The target is a cupin type-2 domain-containing protein from Pseudomonadota.

Target sequence: MDTVITVNLSPEILFETENVLVRRMSLAPYEIAPLHFHTQVHEYIVCLNGKIAVAVKNDNFEAVLLPGQSINIPPAKSHQIKNMIDSVSQYLLTQSGGTYDFCDAPA

Starting nanobody, numbered sequentially like the target: QVQLVESGGGLVRTGGSLRLSCAASGSISRRSSMKWYRQAPGLQREWIATIDSDGIVHYASSVEGRFTGSRENEETVYLYLNNLEPEDTAVYYCEVRAGPLWESYWGQGTQVTVSS

Structure prediction before any mutation:
């Protein structure tokens, strides 16, 4: 358990329609995802393995998610996901409700 | 499109040291983590270190105390390999995420060979 065995870390599409994208996401040990927001898309995030933190900058809020725990991120909310542990964490990411974009939210 | 180039590998005797470099070209996400991995023949790719945008480094237990990571800027990181052992023989890779779909980009790797 001290050495992390790397599996495929690329996002895996589980389900996709014109209006919905569901992916399994993997974060490397201690990886910090970019702070960003979406103008139209709603996100539903469920921790699958490990331990992640989801920070929502607009609200000065951070939720720690263990497996099975979830959070909704509405459009226009700047957020950032972090892996809190020394092994890979995984989460389900459901994106729906509009045209997909990815907007950087600089500090 | 992001391209990563690792360099600094080579042949070194047990107890020796090397400095590896990874340089990214193209647009990477601001404040993204850059990661070091290695892969020995016949084994799975192993995570070694994560270097965040502030230069804070987390290490795998197998190399902690012997390897030191650092970050020069948003696009360039180093990995200092000290007190090398034959078990450290591997191709060393860096990885970063970029783009709206959060895709992983890898370099071609740099070979480190540690002789007894």

All structures and binding changes described here are computed predictions, with no measurement to confirm them.

Round 1 makes the swaps S33I and R97W in the starting nanobody, which serves as the reference. In CDR1, Ser33 hydrogen-bonds to the backbone of target Ile32. In CDR3, Arg97 bonds to the backbone of target Leu9 and Ser26 and forms a salt bridge with target Glu31. The variant is predicted to bind worse. The nanobody shifts, bringing Ile33 against target Glu31, Ala33 and Pro34, and Trp97 against Ser10, Pro11 and Met25. These contacts probably cannot repay the lost polar bonds.

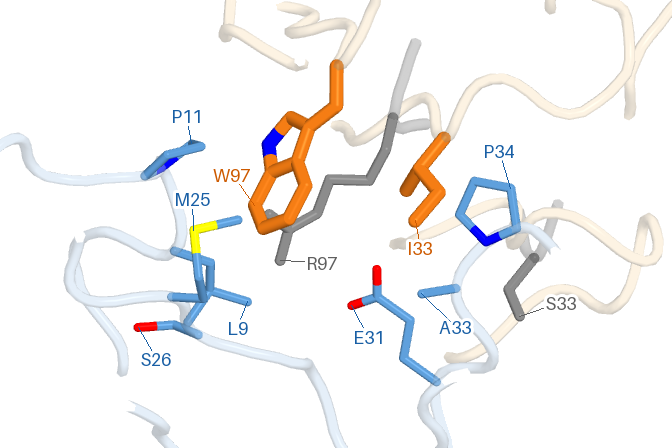
R97W and S33I near target Leu9, Ser26 and Glu31, with old side chains in gray, new ones in orange and target residues in blue. The close-ups each come from a single predicted structure, whose polar contacts are dashed; a bond that most other predictions lack is treated as absent in the text.

Round 2 combines R31Y, S32T and S104D. Arg31 and Ser32 of CDR1 only graze target Ile32, while Ser104 of CDR3 brushes target Leu9 and Ser10. Predicted binding is essentially unchanged. Tyr31 reaches target Leu35, but the other two stay marginal, suggesting a tolerant rim.

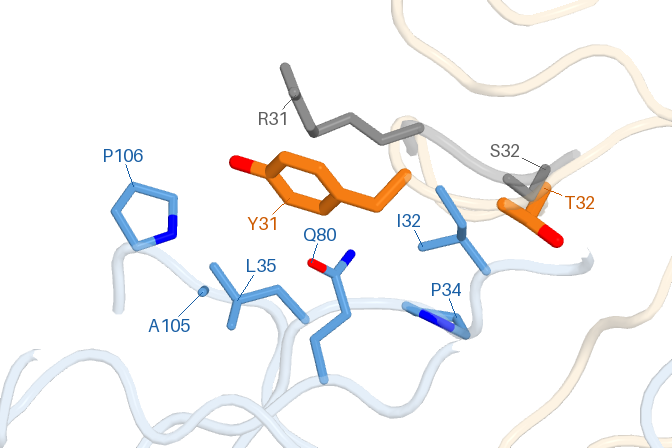
R31Y and S32T near target Ile32, Pro34 and Leu35.

Round 3 tries T50V and L101N. Thr50 of CDR2 hydrogen-bonds to the backbone of target Pro29 and rests against Tyr30, whereas Leu101 of CDR3 skims target Pro11 and Arg23. The design is predicted to bind about as well as the reference. Asn101 remains peripheral. Valine, shaped like threonine, keeps the contact with target Tyr30, so the hydrogen bond seems dispensable.

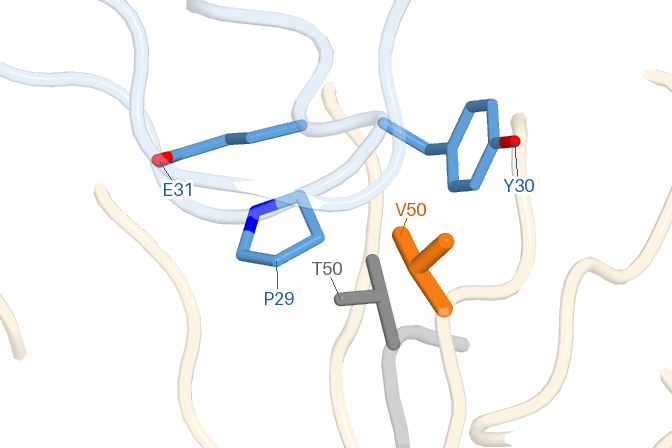
T50V beside target Pro29, Tyr30 and Glu31.

Round 4 alters CDR1 with R30W and K35N. Arg30 lightly meets target Pro34 and Pro106, and Lys35 forms a salt bridge with target Glu31. The pair is predicted to impair binding. Trp30 finds target Ala107, while the shorter Asn35 hardly reaches Glu31. Losing that contact may matter, though neither swap is tested alone.

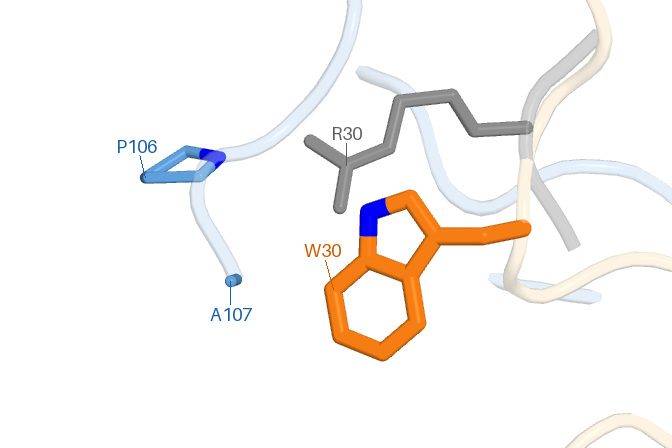
R30W near target Pro106 and Ala107.

Round 5 introduces R31K and S32D, replacing the two residues that graze target Ile32. The prediction shows little change in binding. Lys31 brushes target Ala107 and Asp32 finds no lasting partner, again suggesting that these positions contribute little.

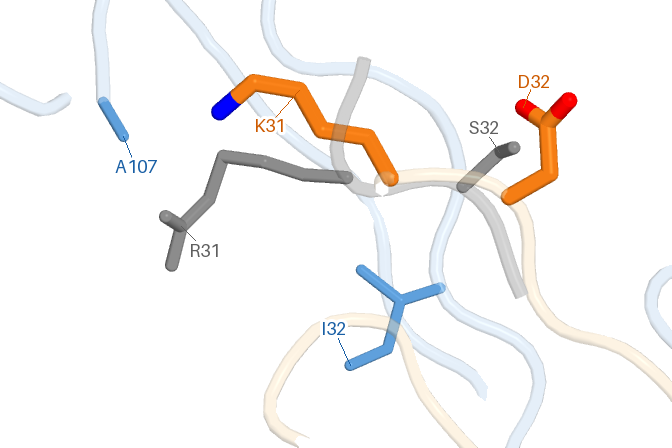
R31K and S32D with target Ile32 and Ala107.

Round 6 pairs K35N with T50I, replacing the lysine that bridges to target Glu31 and the threonine that meets target Pro29 and Tyr30. This variant is predicted to bind worse. Asn35 makes only faint contact, Ile50 lies against target Glu31, and both position 50 and framework Trp47 lose target Tyr30. Since valine was tolerated, the larger isoleucine may disturb this patch, but K35N could also account for the decline.

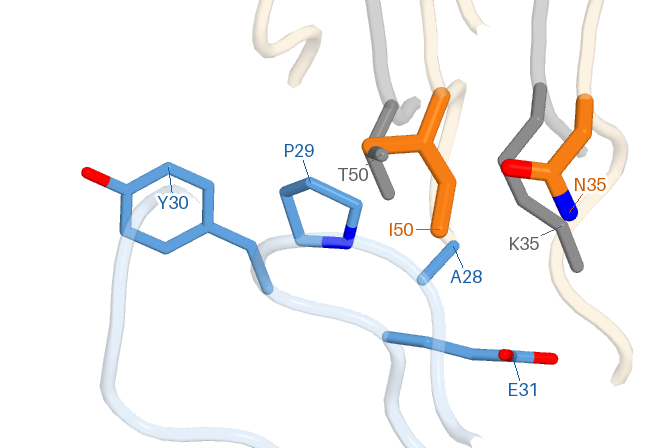
T50I and K35N beside target Ala28, Pro29, Tyr30 and Glu31.

Round 7 makes R97W and E103F in CDR3. Arg97 links target Leu9, Ser26 and Glu31, while Glu103 has no regular partner. The swaps are predicted to impair binding severely. The nanobody can no longer be placed reliably, so new contacts cannot be described. Both designs carrying Trp97 fare poorly, which suggests that arginine's reach, charge and hydrogen bonding are hard to replace.

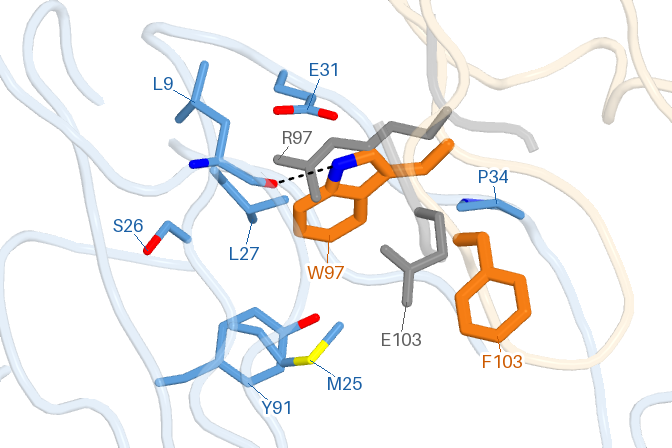
R97W and E103F with target Leu9, Met25, Ser26 and Glu31.

Round 8 tests H58Q and S104D. His58 of CDR2 leans on target Tyr30, and Ser104 brushes target Leu9 and Ser10. Binding is predicted to hold level. Gln58 preserves the tyrosine contact, and Asp104 now hydrogen-bonds to target Leu9 and Ser10. Those bonds may merely offset the cost of drawing a carboxylate out of water.

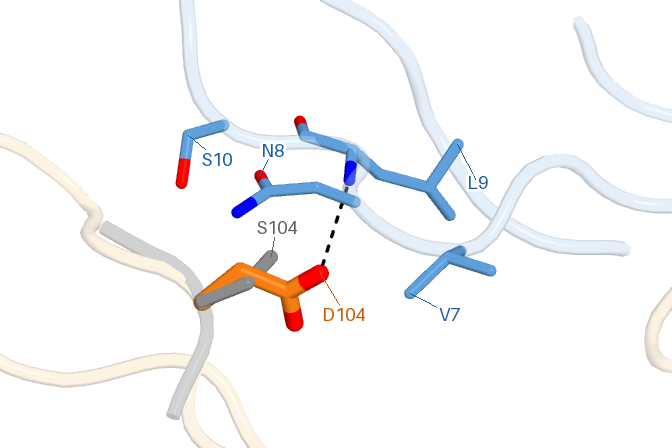
S104D beside target Asn8, Leu9 and Ser10.

Round 9 brings together R31K, P100F and S104F. Arg31 and Ser104 make only light contacts, while Pro100 of CDR3 touches target Phe102 and bonds through its backbone to target Tyr100. The result is predicted to bind worse. The backbone of Lys31 bonds to target Gln80, Phe104 meets target Leu9, and Phe100 keeps the ring contact but loses the hydrogen bond. R31K was tolerated earlier, so the phenylalanines are the likelier cause.

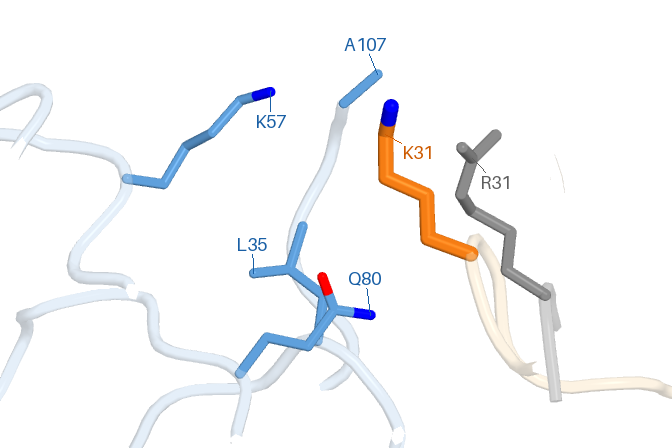
R31K with target Leu35, Gln80 and Ala107.

Round 10 applies K35D and L101I. Lys35 pairs with target Glu31, and Leu101 skims target Pro11 and Arg23. No appreciable change in binding is predicted. Ile101 stays marginal, and Asp35 puts a negative charge near the target glutamate. New contacts from nanobody Ser61 to target Asp2 and nanobody Trp102 to target His36 may compensate. The salt bridge thus appears nonessential, and its loss alone does not explain the K35N results.

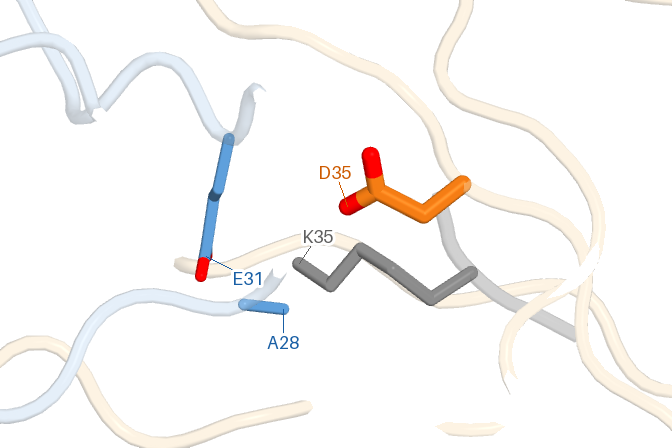
K35D near target Ala28 and Glu31.

Round 11 changes CDR3 with L101Y and W102F. Leu101 lies at the edge of the interface, while Trp102 sits against target Met25, Ala33 and Pro34. The design is predicted to bind better and becomes the reference. Tyr101 still only skims target Pro11 and Arg23, but Phe102 retains the tryptophan's partners and adds target Leu27. The smaller ring plausibly fits this hydrophobic patch more closely, although the tyrosine may share the credit.

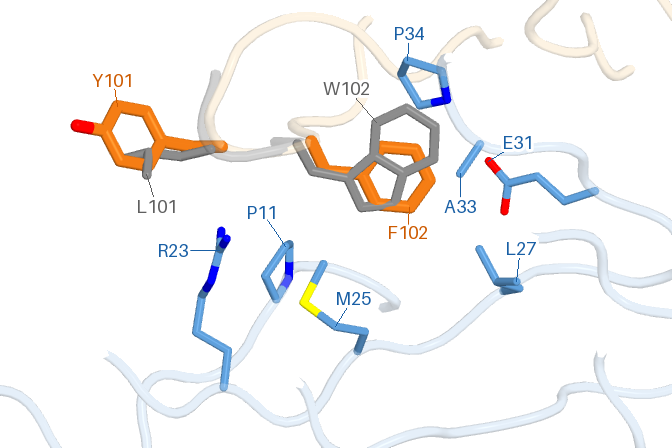
W102F and L101Y among target Pro11, Arg23, Met25, Leu27, Ala33 and Pro34.

Round 12 adds S33T, G99H and P100Y to the new reference. Ser33 hydrogen-bonds to target Ile32, Gly99 of CDR3 grazes target Phe102, and Pro100 contacts target Tyr100 and Phe102. Predicted binding stays about the same, so the swaps are not kept. Thr33 preserves a bond to target Ile32 and also touches Glu31, His99 meets target Phe102, and the new tyrosine keeps the proline's contacts. Gains and costs may cancel.

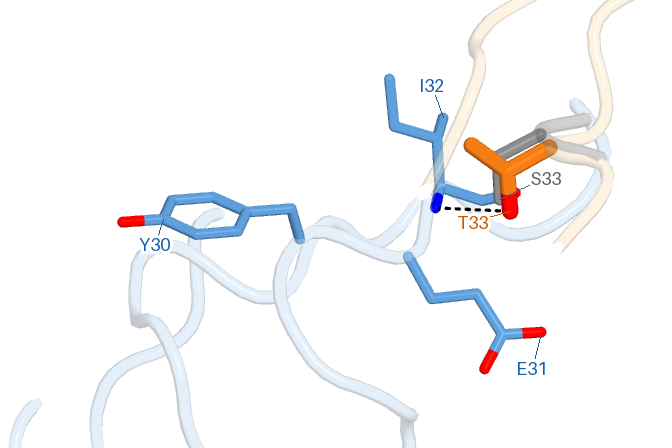
S33T beside target Tyr30, Glu31 and Ile32.

Round 13 combines S33T and G99H with D52I. Ser33 bonds to target Ile32, Gly99 grazes target Phe102, and Asp52 of CDR2 lies against target Ile32. Together the swaps are predicted to improve binding, and all three enter the reference. Thr33 and His99 again meet target Glu31 and Phe102, respectively. Ile52 gives target Ile32 a nonpolar partner in place of a charge, a likely benefit. However, this design also differs from round 12 in keeping Pro100, so D52I is not isolated.

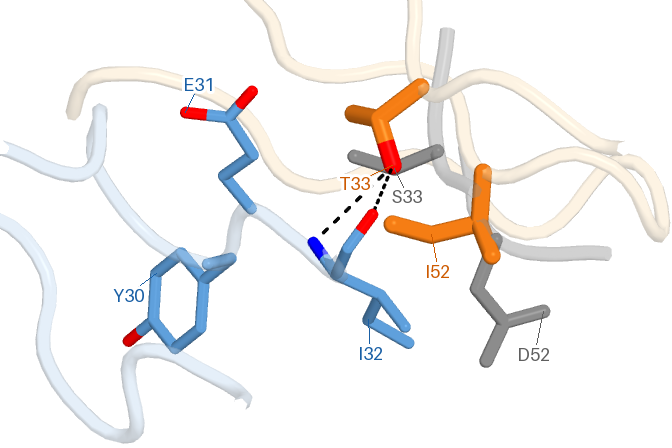
S33T and D52I beside target Tyr30, Glu31 and Ile32.

Round 14 makes D54E, H99G and F102W. Asp54 of CDR2 has no lasting contact, His99 rests on target Phe102, and the nanobody's own Phe102 covers target Met25, Leu27, Ala33 and Pro34. The variant is predicted to bind much worse. Neither Glu54 nor Gly99 engages the target, while Trp102 touches the whole patch and target Glu31 too. Losing the histidine contact and fitting a bulkier ring may both be costly.

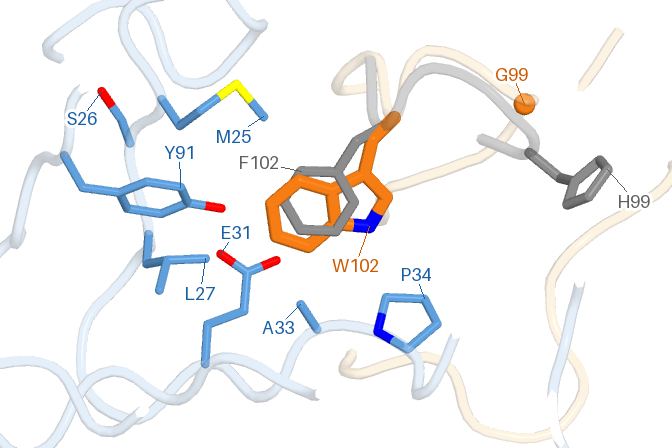
F102W and H99G with target Met25, Leu27, Glu31, Ala33 and Pro34.

Round 15 tries H58W, P100N and S104A. His58 contacts target Tyr30, Pro100 contacts target Phe102, and Ser104 now touches target Leu9 and bonds through its backbone to Ser10. This set is predicted to impair binding greatly. No dependable arrangement of the complex emerges, so contacts cannot identify the cause. A bulky ring at 58 and a looser loop without proline are both possibilities.

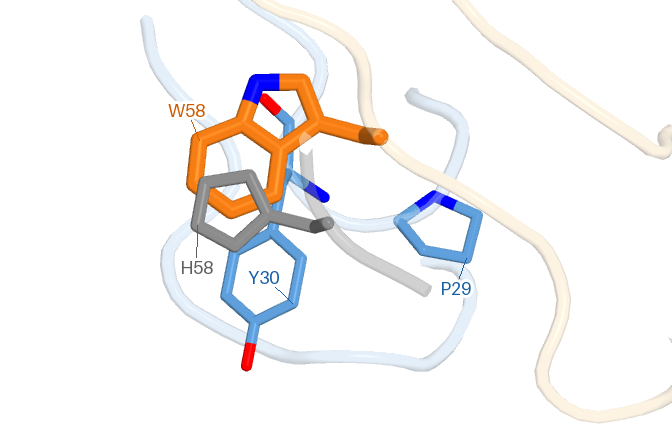
H58W near target Pro29 and Tyr30.

Round 16 introduces R31Y and S32N, where neither old residue now keeps a contact with the target. The design is predicted to bind much as the reference does. Tyr31 brushes target Pro34 and Ala105 through Ala107, and Asn32 remains free, consistent with a tolerant edge.

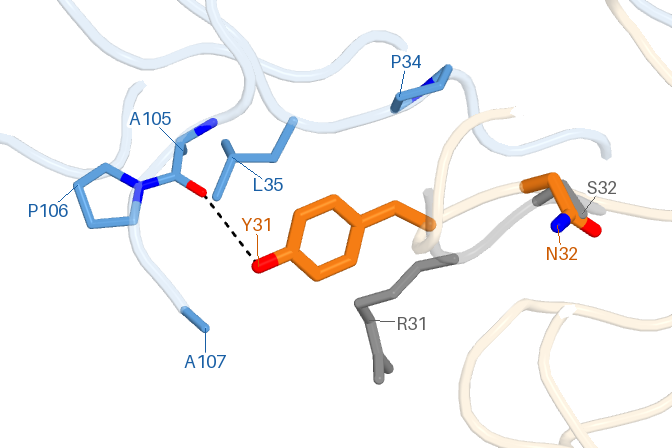
R31Y and S32N near target Pro34, Ala105, Pro106 and Ala107.

Round 17 combines T33S, H99G and Y101P. Thr33 contacts target Glu31 and Ile32, His99 meets target Phe102, and Tyr101 now touches target Tyr100 and bonds through its backbone to target Arg23. The variant is predicted to bind far worse. Ser33 still bonds to target Ile32, but Gly99 and Pro101 make only faint contacts. The nanobody moves, and its Glu95 and Arg97 no longer press against target Leu9. Proline lacks a backbone NH and restricts the chain, so it may distort a loop already deprived of His99.

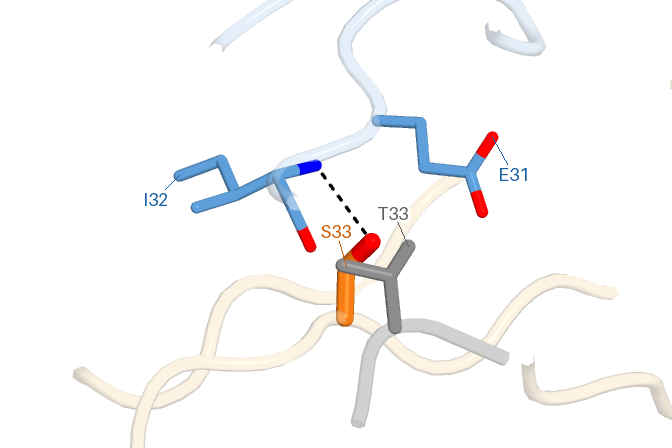
T33S beside target Glu31 and Ile32.

Round 18 tests S29P, F102N and S104Y. Ser29 of CDR1 grazes target Pro34, nanobody Phe102 covers the hydrophobic patch, and Ser104 meets target Leu9 and Ser10. These swaps are predicted to impair binding sharply. In a shifted complex, Pro29 contacts target Pro34 and Tyr104 bonds to target Ser26 and Glu31, but Arg97 loses its bond to target Leu9. Asn102 retains only target Met25, probably because it is too small and polar for the patch.

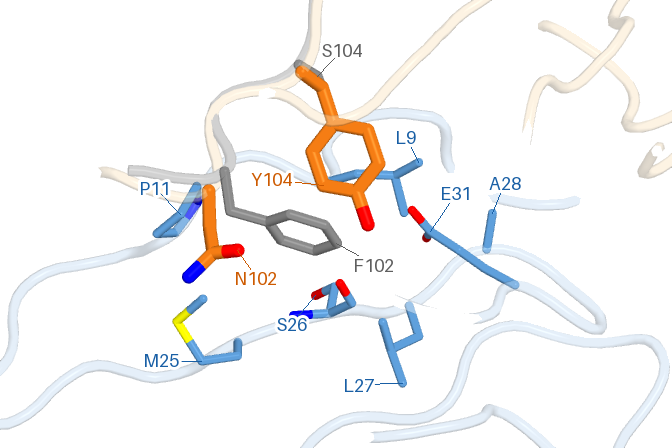
F102N and S104Y among target Leu9, Met25, Ser26, Leu27 and Glu31.

Round 19 makes T50N, H58N and P100M. Thr50 and His58 both touch target Tyr30, Thr50 also bonds to target Pro29, and Pro100 meets target Phe102. The design is predicted to bind much worse. Asn50 keeps the hydrogen bond but loses target Tyr30, which Asn58 still touches. Met100 trades target Phe102 for Tyr100. Alongside round 3, this hints that position 50 matters more for its fit against the tyrosine than for its hydrogen bond, though the lost proline may also contribute.

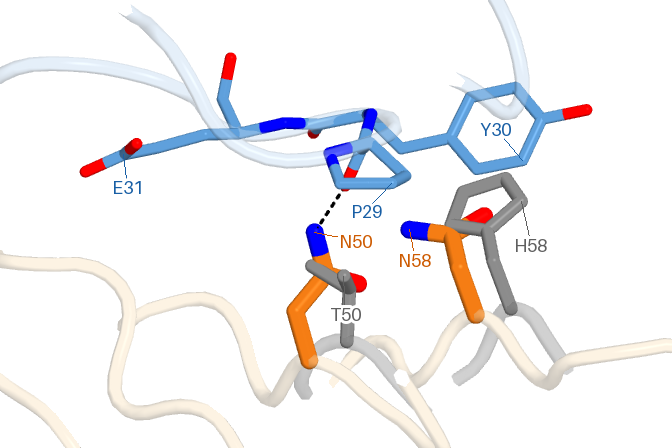
T50N and H58N beside target Pro29, Tyr30 and Glu31.

The best design is the one from round 13, carrying S33T, D52I, G99H, L101Y and W102F. It is predicted to bind far better than the starting nanobody, with a confidently modelled interface.

Final sequence: QVQLVESGGGLVRTGGSLRLSCAASGSISRRSTMKWYRQAPGLQREWIATIISDGIVHYASSVEGRFTGSRENEETVYLYLNNLEPEDTAVYYCEVRAHPYFESYWGQGTQVTVSS

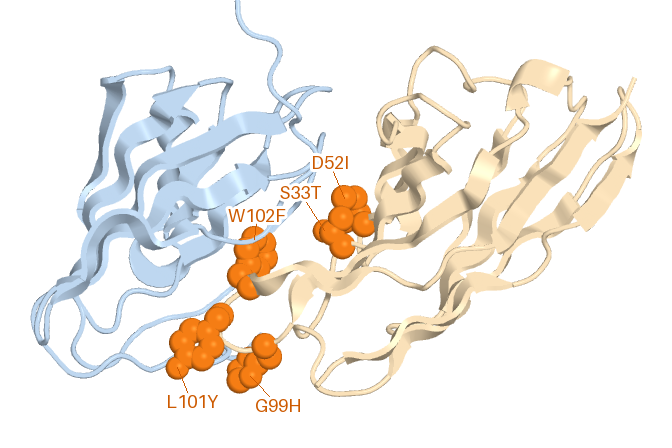
The whole final complex, with the target in pale blue, the nanobody in pale orange and side chains that differ from the start as orange spheres.

For this target, the predictions favor a CDR3 that combines a polar anchor with well-fitted rings. Arg97 bonds to the backbone of target Leu9 and Ser26 and pairs with Glu31, while nanobody Phe102 covers target Met25, Leu27, Ala33 and Pro34. His99 and Pro100 meet target Phe102, and Tyr101 meets target Tyr100. Along the target loop from Pro29 to Ile32, the favored partners are threonine at 33, a compact threonine or valine at 50 and nonpolar isoleucine at 52, with Trp47 and histidine or glutamine at 58 against target Tyr30. Positions 31 and 32 accept varied side chains with little predicted effect.

The predictions argue against tryptophan at 97, asparagine at 35 or 102, proline at 101, large rings at 104 and a return to glycine at 99. Replacing Pro100 never appears in an improved design. Because the swaps came in groups, these preferences are inferences about each position's share.